# Side-chain substitutions in a minibinder against an Anaerococcus cAMP regulatory protein

The target was the cAMP regulatory protein from Anaerococcus.

Target sequence: MDLRQIPIFKNLSDEDLKTLTQKTKFEEKVFEKDMQIFTVGEVTGNMYYLIEGSILVYKIDPNGKRFIIRKFNKPSIFGEVYSYFEEAFDFSAQAETKCKVLIIHDFKKLFEINSPYNFLISYINLVSKKCLQLSRSNQITSQSTLRQKIAKYLLVHEENGLVKIDLSREEWADILATTRPSLSRELSKMIDDGLIEIKDKNIKIISRSKIADIT

Starting binder sequence: HMTKAEQMVKLLQDILDNLGDPDKLEKAIDAYEDFINKNPGAFDSGQLKLALAIQKYTLEQSRKNQ

Computed backbone of the complex, before any changes:
């Protein structure tokens, strides 16, 4: 694969990429559905890049219940922080679908190899985007009622009155800081009230002005 | 009033703006470090700490070339 397709490597020179591939091992690996990429407690030293497929990142709470932290369903870097600091993962990563993952062994070595400016620029841009994403998530979860949280989510993510939900109801409930049963009940009430229509994974906003009034 | 996210993005931009001046870069890094220490729950702290490590490594390399 062309490593410059990975954003964190986009600005590396040909010399830097050659040095990187000589000093670290790059492995493409296929994970079948439900296989673990890594598990809580492991120290791998690896960076992971999702090339294709979908991955769930989760913790297990003290009661044995799975708490989903994040879903990756687009090409994404993950695990880099724990790998750089050589810390045991505090969460697990599992293939939700069949996945192709690039594994970069000994990730910390990246920092010994390169002109630091190009790598720093790429990583700062990545962190800046995530800061803005987290701010948007916090704004959604600060709403006082579930109906207000749903309305805000729909207005933020709509394109021409249509919102595609690429999340399970449980995953969407987690983002909204609620439970799956509560989310399902409120969506049903909003359908009954003529505010939205739901077909498959798509939510159609019937009246944008009525949805905006809820927020 | 700037949100915490806006303040963080500005701090990160100040680092990029000063890559060519080690003394200004150091001050930008110090401001970033102070902000994350004072706001430990505001963001994903692991990525902020990794960004800090990269910033400090960049400053170290910049001063070696003097």
């Amino acid at each position: 694969m062309d490593l410059r397709q990975i954003p964190i490597f986009k600005n590396l020179s040909d010399e830097d990429l050659k040095t990187l591939t000589q000093k670290t091992k790059f492995e493409e690996k296929v994970f079948e559905k439900d296989m673990q990429i890594f598990t809580v407690g492991e120290v791998t030293g690896n960076m992971y890049y999702l090339i294709e497929g979908s991955i769930l990142v989760y913790k297990i709470d003290p009661n044995g219940k799975r708490f989903i932290i994040r879903k990756f369903n687009k090409p994404s870097i993950f695990g880099e922080v724990y790998s750089y600091f050589e810390e045991a993962f505090d969460f697990s990563a599992q293939a939700e679908t069949k996945c192709k993952v690039l594994i970069i062994h000994d990730f910390k070595k990246l920092f010994e190899i390169n002109s630091p400016y190009n790598f720093l620029i790429s990583y700062i841009n990545l962190v800046s985007k995530k800061c803005l994403q987290l701010s948007r998530s916090n704004q959604i979860t600060s709403q006082s009622t579930l109906r207000q949280k749903i309305a805000k989510y729909l207005l933020v993510h709509e394109e021409n009155g249509l919102v595609k939900i690429d999340l399970s109801r449980e995953e969407w409930a987690d983002i909204l800081a609620t439970t799956r049963p509560s989310l399902s009940r409120e969506l049903s009430k909003m359908i009954d009230d003529g505010l939205i229509e739901i077909k498959d994974k798509n939510i159609k906003i019937i009246s944008r002005s009525k949805i905006a009034d809820i927020t | 009033h700037m949100t915490k996210a806006e303040q963080m993005v500005k701090l990160l931009q100040d680092i990029l703006d000063n890559l060519g001046d080690p003394d200004k870069l150091e001050k930008a890094i110090d401001a970033y470090e102070d902000f994350i220490n004072k706001n430990p729950g505001a963001f994903d702290s692991g990525q902020l700490k990794l960004a800090l490590a990269i910033q400090k490594y960049t400053l170290e390399q910049s001063r070696k070339n003097q």

All structures and changes in binding described here were computed predictions, and none was checked by experiment.

## The face of helix 3

The first design, G46Y in binder helix 3, was expected to hurt binding relative to the starting sequence. Gly46 had only grazed the target's Val81 and Phe85. The tyrosine variant could not be placed reliably, so a lack of room for its ring was only a guess.

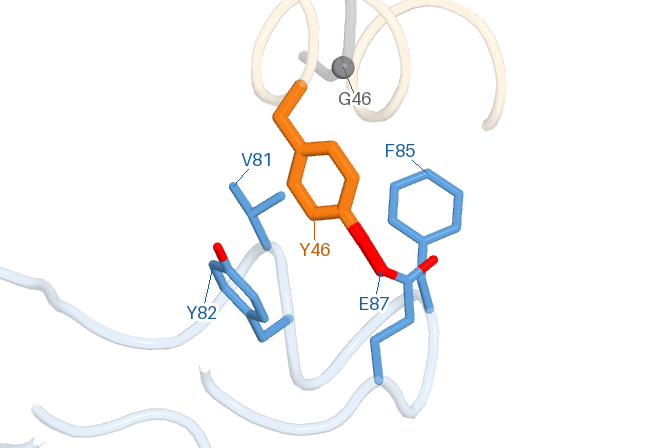
G46Y beside target Val81, Tyr82, Phe85 and Glu87, with the old residue in gray, the new one in orange and the target's residues in blue. The close-ups each come from a single predicted structure, whose polar contacts are dashed; the text counts only contacts that most of the models share.

I54F, midway along the same helix, was also disfavored by the calculation. Ile54 had sat among the target's Phe111, Phe119, Leu120 and Tyr123. The variant gave no dependable model, but since phenylalanine is hydrophobic too, its size or flat shape was the likelier problem.

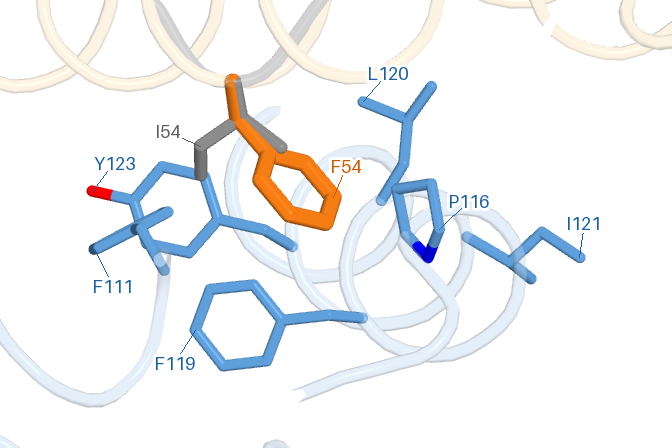
I54F overlaid on the earlier pose, with target residues including Phe111, Phe119, Leu120 and Tyr123.

With K49Y, the modelled interaction got weaker. Binder Lys49 had rested against target Phe85, which might seem a good partner for another ring, but the variant's geometry was too uncertain to show why it fell short.

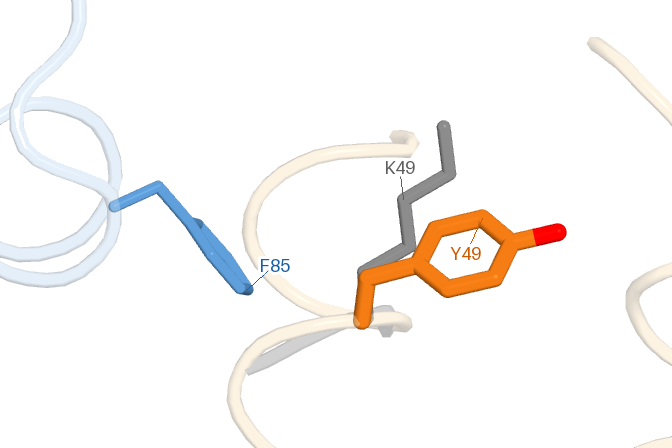
K49Y overlaid on the earlier pose, beside target Phe85.

S62W, toward the end of helix 3, was predicted to be damaging. The serine had formed a hydrogen bond with target Tyr117. No trustworthy arrangement emerged with tryptophan, though trading a small hydroxyl for a bulky indole plausibly cost that bond.

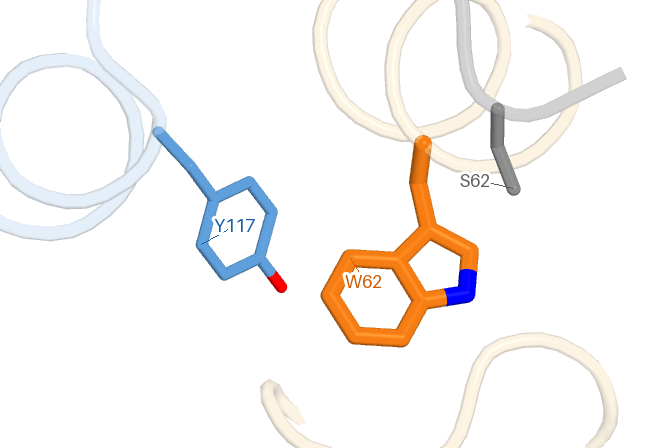
S62W beside target Tyr117.

The calculation disfavored A53L as well. The methyl group of binder Ala53 had touched target Tyr84. Leucine may have been too long for that spot, but its placement remained unresolved.

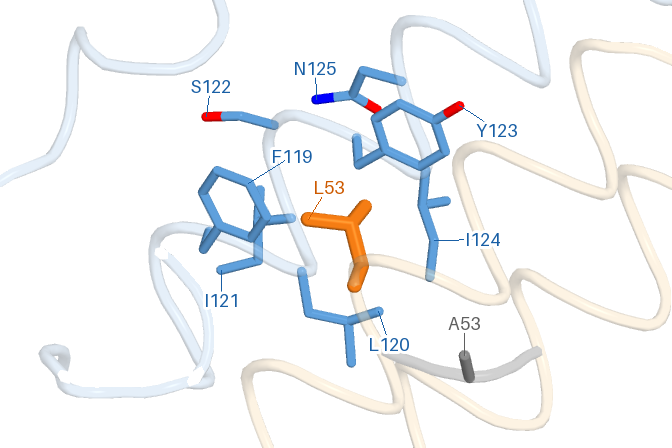
A53L overlaid on the earlier pose, with the target stretch from Phe119 to Asn125.

A51W was expected to hurt, leaving the starting sequence as the current lead. Binder Ala51 had lain against target Tyr123. The large, rigid indole may have crowded that target helix, although there was no reliable structure in which to check.

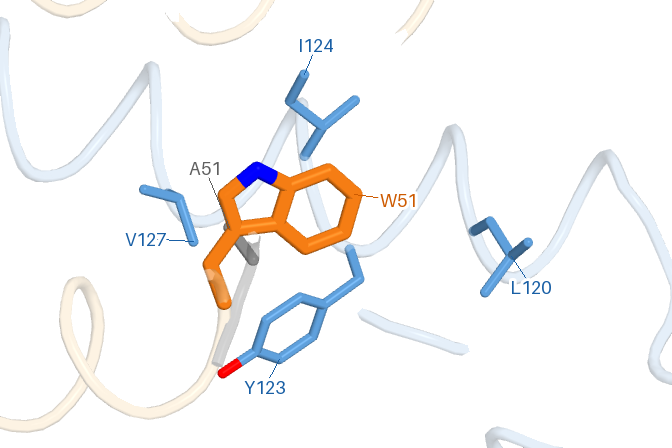
A51W with target Leu120, Tyr123, Ile124 and Val127.

## Helix 1 and the approach to helix 3

L16I, in helix 1, was predicted to be advantageous and became the current lead. Both side chains contacted target Ile121 and Ile124, while elsewhere binder Gln55 gained a contact with target Leu120. Branching closer to the backbone may have adjusted how the helices sat together, but the unchanged partners at position 16 offered no clear explanation.

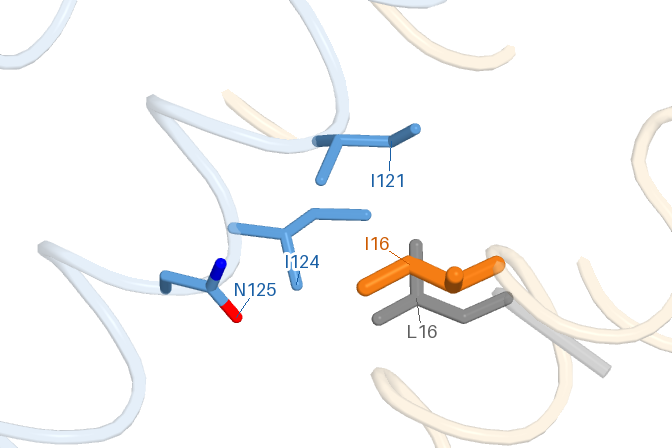
L16I with target Ile121, Ile124 and Asn125.

On that background, K49W in helix 3 weakened the modelled interaction. The variant could not be positioned with confidence, so the fate of the contact with target Phe85 was unknown. Together with K49Y, it suggested that large aromatics suited this site poorly.

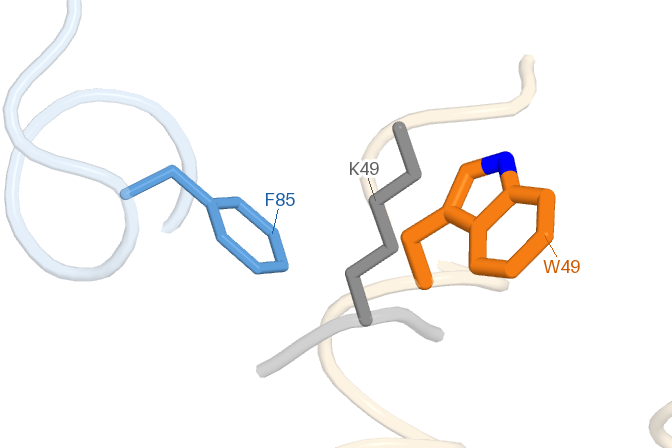
K49W beside target Phe85.

F43Y, in the loop before helix 3, was predicted to be severely damaging. Phe43 had leaned on target Cys131, and the substitution added only a hydroxyl. Burying that polar group without a partner could be costly, but no convincing model of the variant was available to support the idea.

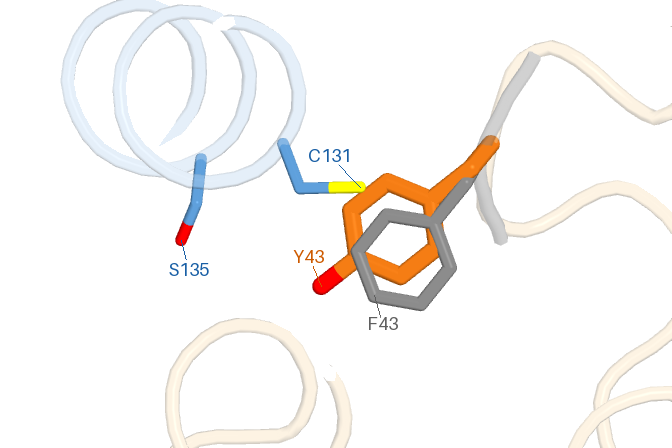
F43Y overlaid on the earlier pose, with target Cys131 and Ser135.

## The middle and later turns of helix 3

A51I was strongly favored by the calculation and joined L16I in the current lead. Where alanine had reached only target Tyr123, isoleucine also met Ile124 and Val127. A medium-sized, branched aliphatic group apparently filled a hydrophobic space that alanine left open and tryptophan could not fit.

The surrounding contacts shifted too. Binder Gln47 picked up target Val127, binder Ile54 reached target Tyr84, and binder Tyr57 formed a hydrogen bond to the backbone of target Ile113. The binder's Ile15, Lys49 and Ala53 lost their packing against the target's Ile124, Phe85 and Tyr84, respectively.

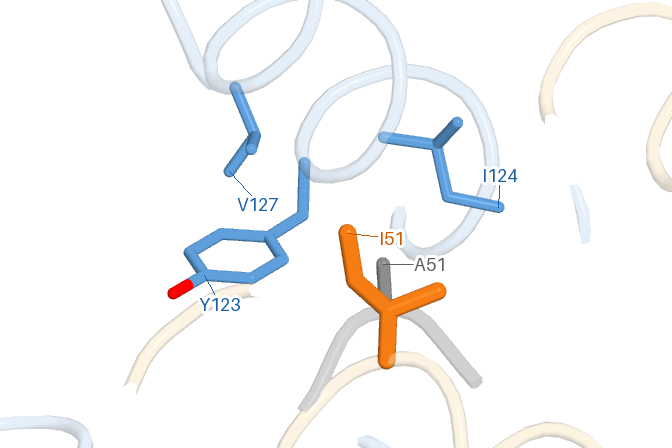
A51I with target Tyr123, Ile124 and Val127.

The modelled interaction got much weaker with Y57L. Tyrosine had lain against target Glu112 while bonding to the Ile113 backbone, whereas leucine merely brushed target Tyr84 and Phe111. Shorter and lacking a hydroxyl, it presumably could not hold on to that target loop.

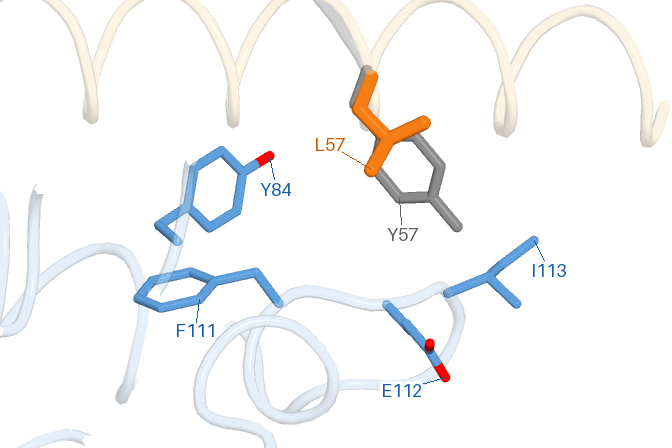
Y57L with target Tyr84, Phe111, Glu112 and Ile113.

Q55R was likewise expected to hurt badly. In the current lead, Gln55 made only marginal contact with target Leu120 and Ile124. A long, charged side chain may have been unwelcome near those hydrophobic residues, although the variant's binding mode was uncertain.

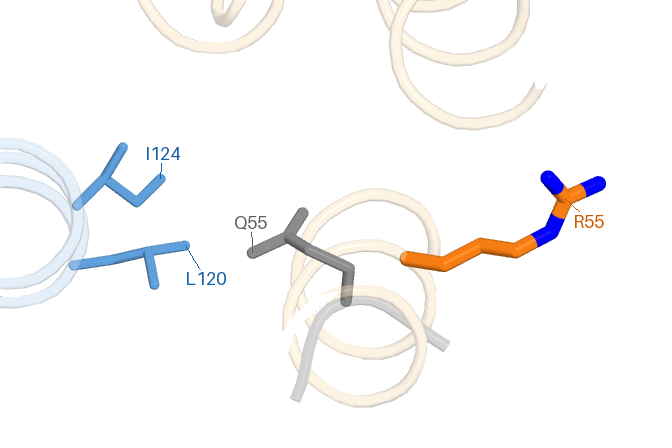
Q55R with target Leu120 and Ile124.

## The loop after helix 1 and the flanks of helix 3

L19K, in the loop following helix 1, was expected to help and was carried forward with L16I and A51I. Leucine had contacted target Tyr117 and Ile121, and lysine kept only Tyr117. Meanwhile, binder Gln55 gained a hydrogen bond to that tyrosine and binder Gln61 met target Ile113, while binder Leu12 lost target Ser128. Lysine can lay its methylene groups against a ring and leave its charge in water, so it may have suited this edge while letting helix 3 settle more favorably.

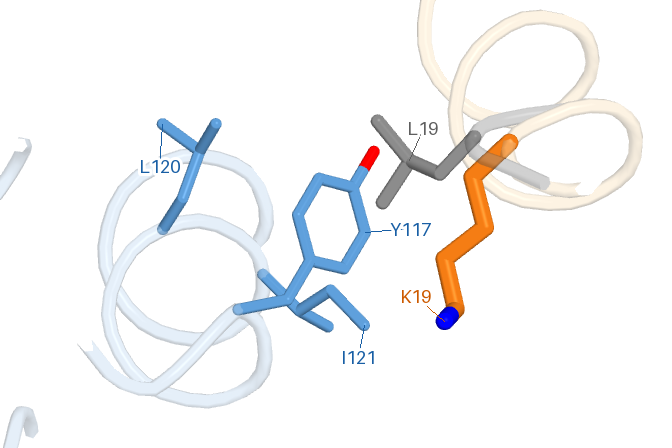
L19K with target Tyr117, Leu120 and Ile121.

The neighboring substitution, G20K, was predicted to be tolerated, with no clear gain, and was not kept. Neither glycine nor lysine made a persistent contact with the target, consistent with a position outside the interface.

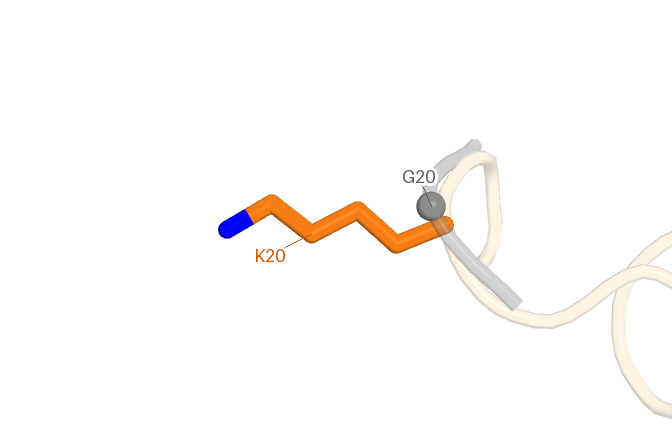
G20K, with no target residue near enough to be drawn.

Back in helix 3, Q55V was disfavored against the current lead. Valine exchanged the hydrogen bond to target Tyr117 for a hydrophobic contact with target Leu120. Binder Ala53 regained target Tyr84, but target Ile113 lost both its backbone bond to binder Tyr57 and its contact with binder Gln61. The new packing seemingly did not repay those losses. Taken with Q55R, this pointed to a preference for a neutral, polar side chain.

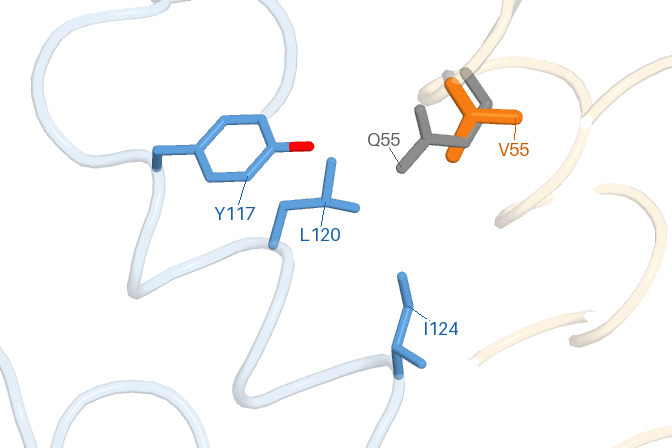
Q55V with target Tyr117, Leu120 and Ile124.

K49H left the modelled interaction about unchanged and was not adopted. By this stage binder Lys49 only skimmed target Phe85, and histidine did the same, so neither appeared to contribute much.

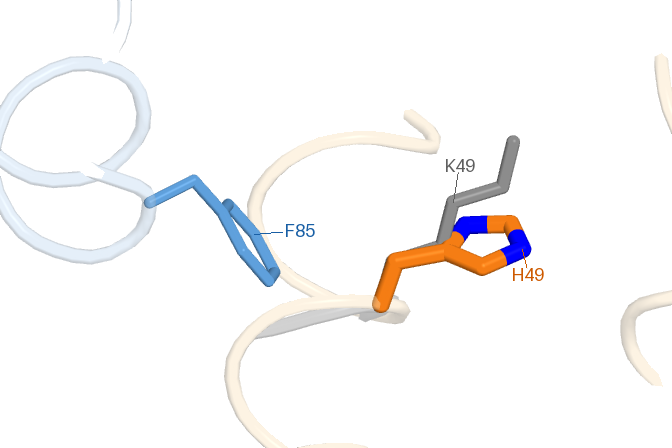
K49H beside target Phe85.

## The interface as a whole

The best design overall combined L16I, L19K and A51I. Its interface was modelled with confidence, and the calculation favored it over the start by a wide margin.

Final binder sequence: HMTKAEQMVKLLQDIIDNKGDPDKLEKAIDAYEDFINKNPGAFDSGQLKLILAIQKYTLEQSRKNQ

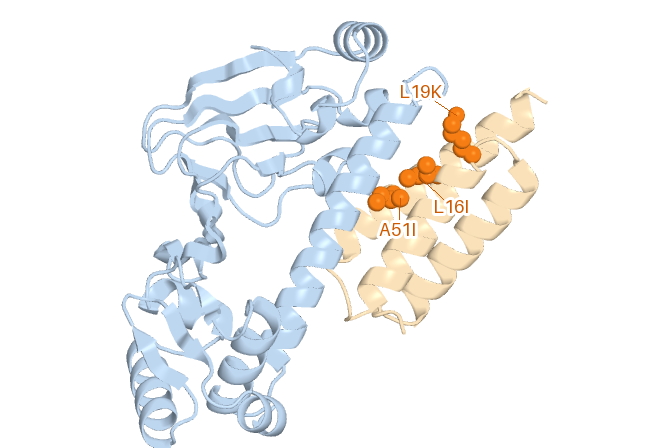
The final complex, with the target in pale blue, the binder in pale orange and the side chains from L16I, L19K and A51I as orange spheres.

The predictions favored a hydrophobic center built from medium-sized aliphatic side chains. Binder Ile51 covered target Tyr123, Ile124 and Val127, and binder Ile54 met target Tyr84, Phe111 and Leu120. Binder Leu50, never varied, lay against target residues including Val81, Tyr84 and Phe85. From helix 1, Ile16 and Leu12 shared target Ile124, while Val9 reached target Ser128 and Leu132.

Around that center, the preferred binder residues were phenylalanine at 43 against target Cys131, tyrosine at 57 to reach the backbone of target Ile113, and glutamine at 55 with lysine at 19 to engage target Tyr117. The final model also showed hydrogen bonds from binder Gln47 to target Glu80 and Lys130, and a salt bridge from binder Asp44 to that lysine, though no substitution tested them.

The calculations argued against large aromatics at binder positions 46, 49, 51, 54 and 62, leucine at 53 and valine at 55, and most strongly against tyrosine at 43, arginine at 55 and leucine at 57. They favored added bulk only where it appeared to fit, as with isoleucine at 51, with the surrounding hydrogen-bonding side chains left in place.